Shaping a nanobody interface against a Bacillota pyruvate kinase

A phenylalanine, the next-to-last residue of the target, presented its ring from a helix to a cluster of nanobody side chains. The target was pyruvate kinase from Bacillota, possibly a single domain of it. All structures and outcomes described here came from computation, not experiment.

Target sequence: MKKGIIDRFEGDIAVVEFEDKTHEDIPNEKLPPGVQEGDVLIIEKDSIKLDKKETKRLRDEIESLMDELFK

Starting nanobody: QVQLQESGGGLVQPGGSLRLSCAASGFTFSGYWMSWVRQAPEKGLEWVSTINDEGGSTYYKDSVKGRFTVSRDNAKNTLYLQMNSLKPEDAAQYYCARLDNLSIWQPKGVTALRGQGTQVTVSS

Predicted structure:
Amino acid sequence: MKKGIIDRFEGDIAVVEFEDKTHEDIPNEKLPPGVQEGDVLIIEKDSIKLDKKETKRLRDEIESLMDELFK
Amino acid sequence: QVQLQESGGGLVQPGGSLRLSCAASGFTFSGYWMSWVRQAPEKGLEWVSTINDEGGSTYYKDSVKGRFTVSRDNAKNTLYLQMNSLKPEDAAQYYCARLDNLSIWQPKGVTALRGQGTQVTVSS
Repeated sequence: MKKGIIDRFEGDIAVVEFEDKTHEDIPNEKLPPGVQEGDVLIIEKDSIKLDKKETKRLRDEIESLMDELFK
Repeated sequence: QVQLQESGGGLVQPGGSLRLSCAASGFTFSGYWMSWVRQAPEKGLEWVSTINDEGGSTYYKDSVKGRFTVSRDNAKNTLYLQMNSLKPEDAAQYYCARLDNLSIWQPKGVTALRGQGTQVTVSS
């Protein structure tokens, strides 16, 4: 099990960043429907799923950090 | 030397639009997350928006969601803020900021370097 974040879409692929800062191109057809840039994916041998809980947690953490940093 | 130069501010009527630019030099722009912050007279800084180093992930203060759009052009070393449906409460000095030590996977220990700012005035 491996987690990645969709960094951006380029044509028929999504560029995904992993925790070690490496990137991998994943064809859009292998992704769950409705995924967006910034979404966290759970990548296993036979499946790729959207991790909605981790997606929300990381976004909330970033927003809180920004509010704290600039006050 | 590291420089951030904001531009594009001005006077606009309520409901109007402005596009701010931030020209970066003296560092590898594409390697850093960037933010917009603002400061109204006699008030503290307020975070407005953040964009990751490649431009794929964007973040907004709730009060500007749906009205402001942050973007970047890494080939031109430039950060942008498109501001639509401007309100009197948006009037402020707007600064761009370079974020140091930010990691999306473990976002802590972040510091910021900001520019000189550009003034946005919204007059009724």

Numbering runs sequentially along each chain, not by an antibody scheme. That phenylalanine, target F70, lay among binder S35, V37, W47, A97, L99 and A112. Binder CDR2 faced target D7, R8 and R59, while W105 of CDR3 covered target K3, G4, I5, F18 and E19.

In the first trial, the CDR3 edit P107→L was expected to strengthen the complex. Proline had rested on target E61 and I62. Leucine kept both and reached L65, probably covering more of the helix's nonpolar face, and binder I104 picked up target L58. The edit was kept.

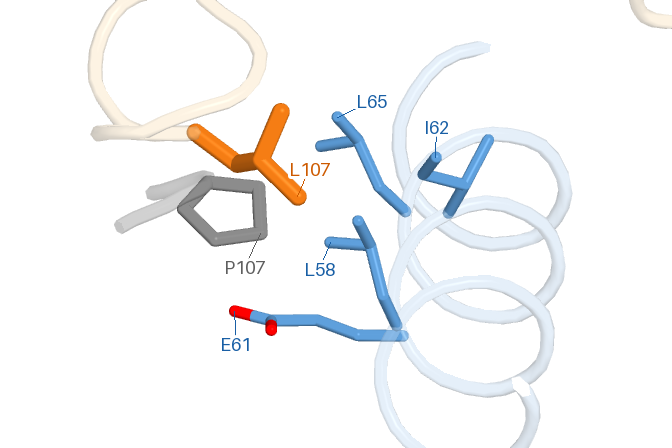
P107→L beside target L58, E61, I62 and L65, with the old side chain gray, the new one orange and target residues blue. The close-ups each come from a single predicted structure, whose polar contacts are dashed; the text goes by what most predictions agree on, which may be fewer bonds.

T58→L with Y59→F, in CDR2, left predicted binding about the same as in the best design so far. Binder position 58 hydrogen-bonded to target R59 through its backbone, which leucine also supplied. Phenylalanine lay against target R59 and I62 as tyrosine had, suggesting that the hydroxyl mattered little. Neither edit was kept.

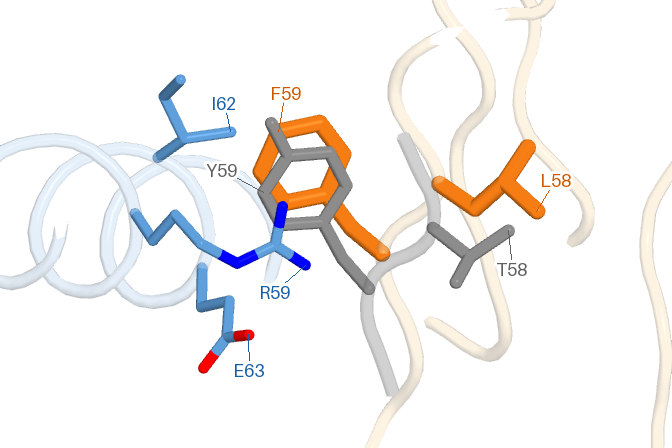
T58→L and Y59→F beside target R59, I62 and E63.

For Y59→E with A97→L, the computed verdict was a large loss. The variant could not be placed reliably, so its contacts were unknown. Glutamate removed a ring from target R59 and I62 and may have repelled E63, while leucine may have crowded target F70. Both were dropped.

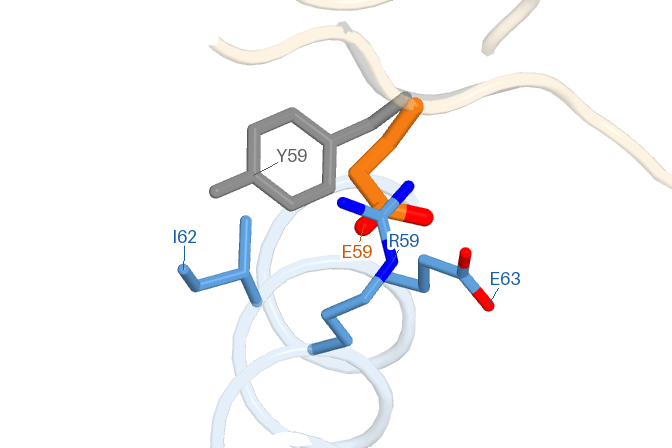
Y59→E laid onto the earlier design's pose, with target R59, I62 and E63.

The CDR2 edits E54→G and S57→V gave a binder predicted to be tighter than the best design so far. Glycine gave up glutamate's contact with target R8 and only grazed D7, removing a negative charge near that aspartate. Valine exchanged serine's hydrogen bond to the target G38 backbone for packing against D7, E37 and G38. Binder W105 also gained a hydrogen bond to target E17. Either edit could have helped, and both were carried forward.

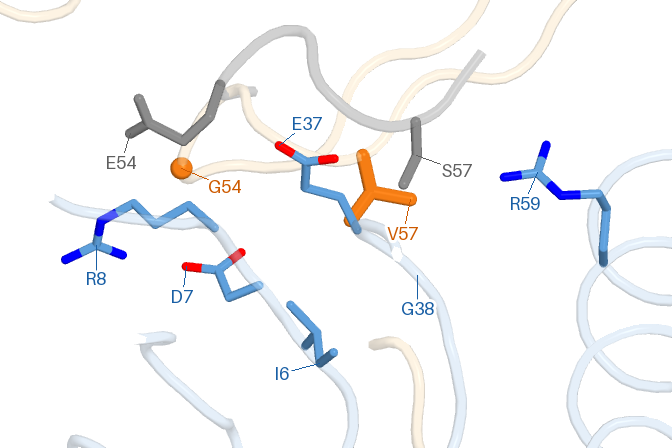
E54→G and S57→V near target D7, R8, E37 and G38.

A97→G made the nanobody bind worse in the model. Alanine's methyl group had touched target F70, whereas glycine held no lasting contact. A small gap beside the ring, or a more flexible backbone, could explain the loss. Alanine stayed.

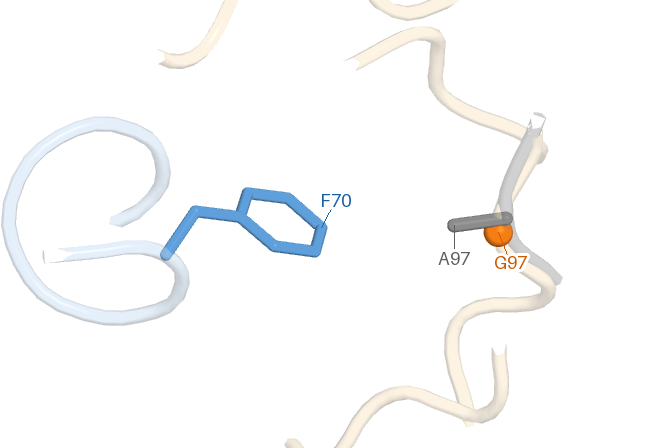
A97→G beside target F70.

T58→Y with L107→V was expected to weaken the complex. The backbone bond to target R59 survived, but the shorter valine lost target I62, keeping only E61 and L65. Binder I104 also left target L58, and W105 lost its bond to target E17. Poorer CDR3 packing was a plausible cause, though tyrosine may have contributed. Both edits were discarded.

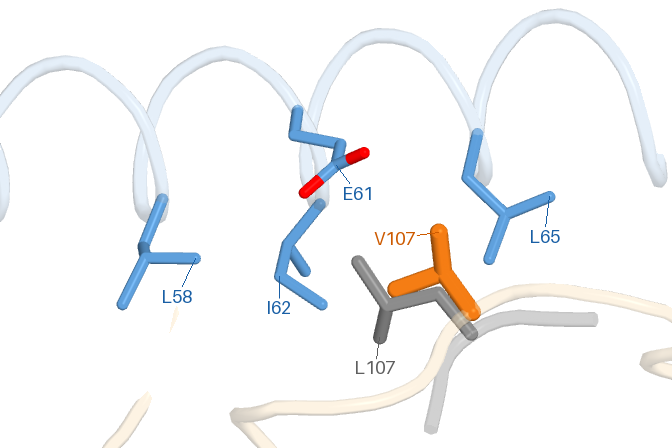
L107→V beside target L58, E61, I62 and L65.

On the next prediction, I104→Y in CDR3 made binding stronger. Tyrosine preserved isoleucine's contacts with target I5 and L58, extended to E17 and hydrogen-bonded to D7. Its broad ring seemed to suit this patch where strands and helix met. It joined the best design so far.

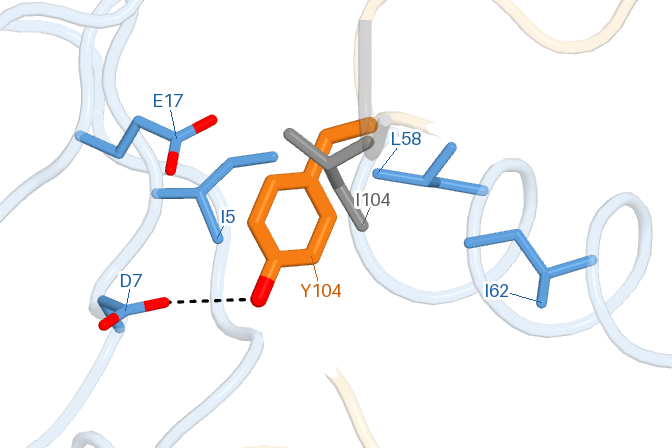
I104→Y among target I5, D7, E17 and L58.

D53→I with Y104→K was judged a large loss in predicted binding. Isoleucine removed a like charge near target D7 and E17, and lysine formed salt bridges with both. However, the ring's packing on target E17 and L58 disappeared, as did the bond from binder N52 to target D7. Salt bridges cost energy to desolvate and may not have repaid those losses. Neither edit was retained.

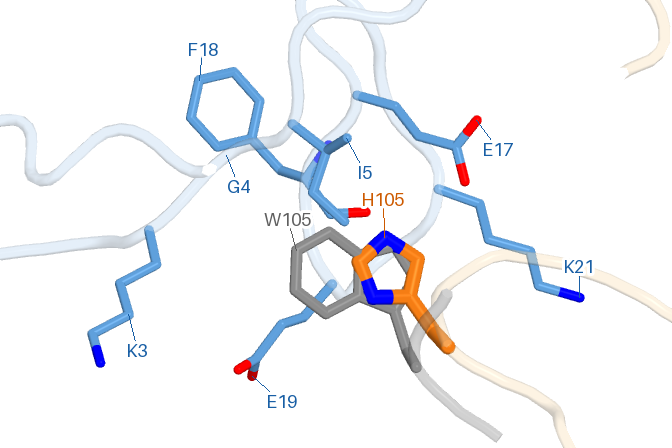
Y104→K among target I5, D7, E17 and L58.

V57→A yielded a looser predicted binder than the best design so far. Alanine touched target E37 but no longer G38, and binder N52 and Y104 both lost their hydrogen bonds to target D7. Valine's bulk apparently helped seat its neighbors, and it stayed.

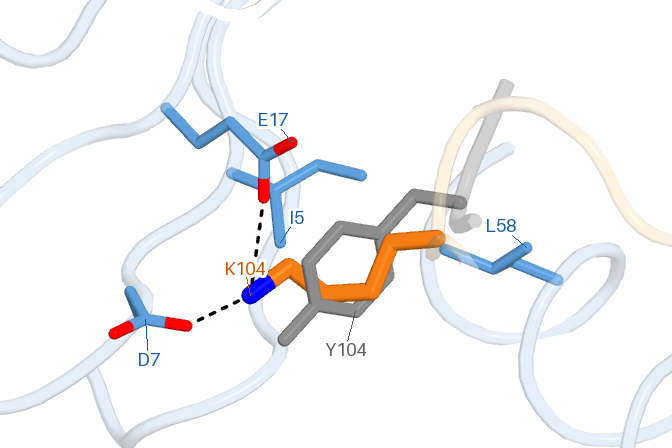

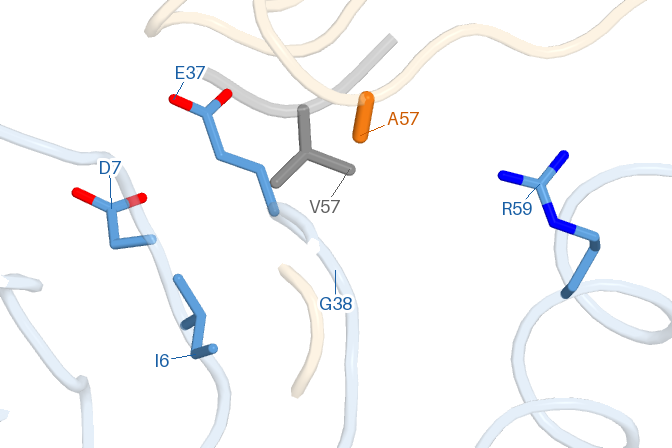

V57→A near target D7, E37 and G38.

T58→V with Y104→F made the modelled nanobody bind better. Valine maintained the backbone bond to target R59. Phenylalanine still covered target I5, E17 and L58, though it could not hydrogen-bond to D7, and binder D53 no longer sat close to that like charge. Each edit removed a hydroxyl, perhaps making burial cheaper, but their effects could not be separated. Both were carried forward.

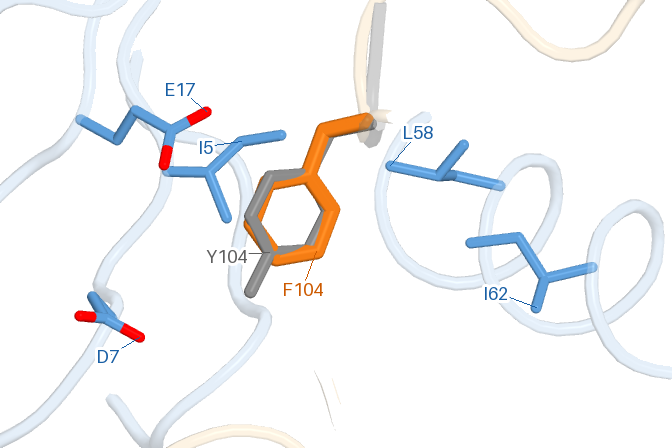
Y104→F among target I5, D7, E17 and L58.

V57→T was expected to weaken the complex. Threonine, close to valine in shape, hydrogen-bonded to the backbone of target D7 and G38 where valine had packed. Meanwhile binder F104 lost target E17 and L58. The new bonds may merely have replaced bonds to water, at the expense of nonpolar contact. Valine was retained.

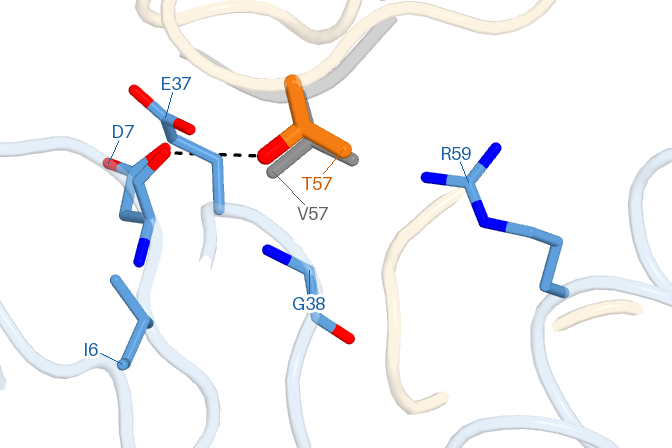
V57→T near target D7, E37 and G38.

F104→L with V110→L made predicted binding much weaker. Binder L104 reached only target I5, losing E17 and L58, and W105 lost its bond to target E17. Binder L110 added target L69 to its contact with L65. Losing the ring was the likelier cause, given tyrosine's earlier advantage over isoleucine, but neither edit was tested alone. Both were dropped.

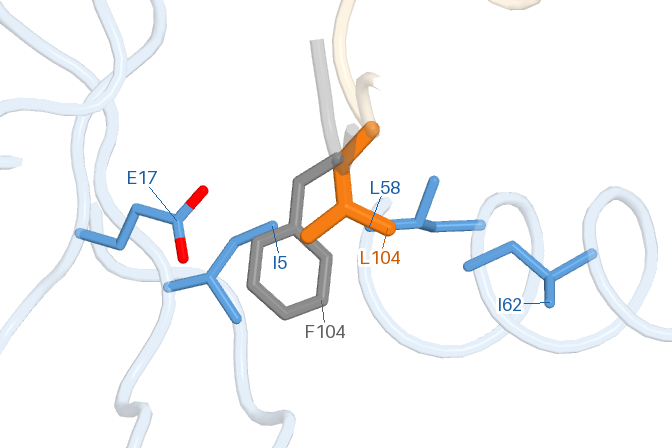
F104→L among target I5, E17, L58 and I62.

The computed verdict on V57→L with A97→S was a large loss. Leucine touched target E37 and G38 but not D7, and serine still met target F70. These modest changes did not explain the size of the effect, although leucine may have fitted poorly or serine may have buried an unpaired hydroxyl. Neither was kept.

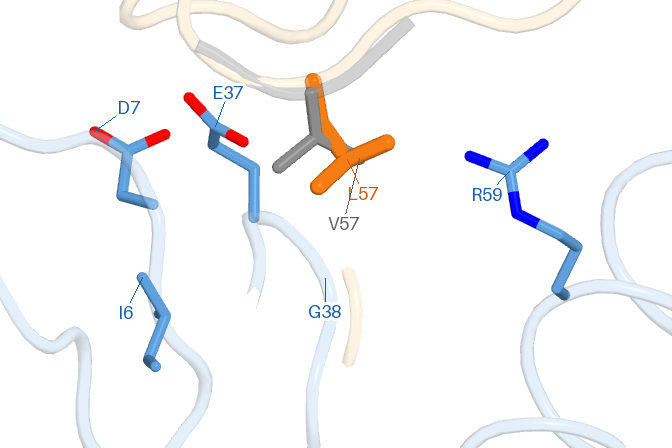
V57→L near target D7, E37 and G38.

V58→K with W105→F gave a binder predicted to be about as tight as the best design so far. Lysine preserved the backbone bond to target R59. Phenylalanine lost target G4 and the hydrogen bonds to E17 and the F18 backbone, yet still covered K3, I5, F18 and E19. Ring packing may have sufficed, unless lysine masked a loss. The edits were not adopted.

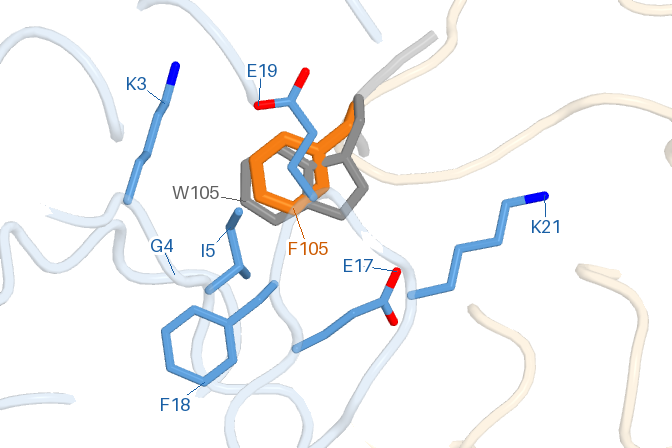
W105→F beside target K3, I5, E17, F18 and E19.

W105→N was predicted to make the nanobody bind worse. The small, polar asparagine touched only target E19, giving up K3, G4, I5, F18 and both hydrogen bonds. This strand surface appeared to need broad coverage, and tryptophan remained.

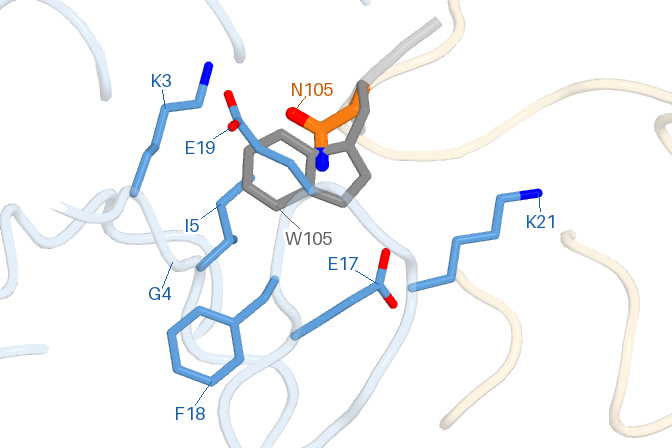
W105→N beside target K3, G4, I5, E17, F18 and E19.

The best design overall differed from the start by E54→G, S57→V, T58→V, I104→F and P107→L. It was predicted to bind far better than the starting nanobody, and its interface was modelled with confidence.

Final sequence: QVQLQESGGGLVQPGGSLRLSCAASGFTFSGYWMSWVRQAPEKGLEWVSTINDGGGVVYYKDSVKGRFTVSRDNAKNTLYLQMNSLKPEDAAQYYCARLDNLSFWQLKGVTALRGQGTQVTVSS

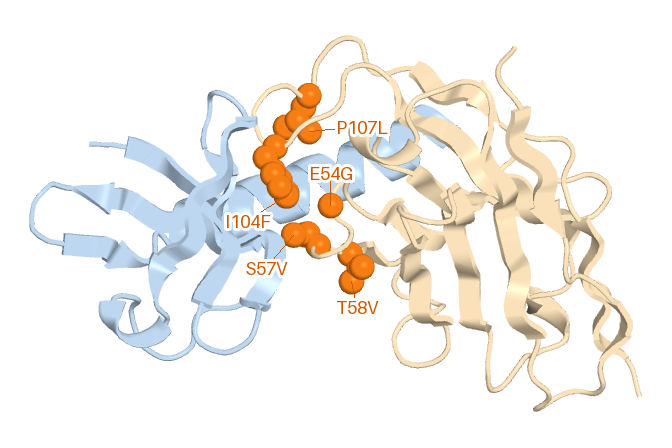
The whole final complex, with the target pale blue, the binder pale orange and side chains that differ from the start as orange spheres.

Against this target, the predictions favored fitted nonpolar packing over added polar bonds. In CDR3 that meant an aromatic ring at 104 across target I5, E17 and L58, tryptophan or perhaps phenylalanine at 105 over the strands, and leucine at 107 against the helix. In CDR2 it meant valine at 57 beside target E37 and G38, accompanied by glycine at 54, and a ring at 59 on target R59 and I62. Binder position 58 kept its backbone bond with every side chain tried. Around target F70, the favored design held alanine at 97 alongside V37, W47, L99 and A112, while binder N52 and K61 supplied polar links to target D7 and D67.

The predictions argued against glycine at 97, alanine or threonine at 57, and asparagine at 105. Less certainly, because the edits came in pairs, they also argued against enlarging 97, shortening L107, placing histidine at 105, or trading the rings at 59 and 104 for charges.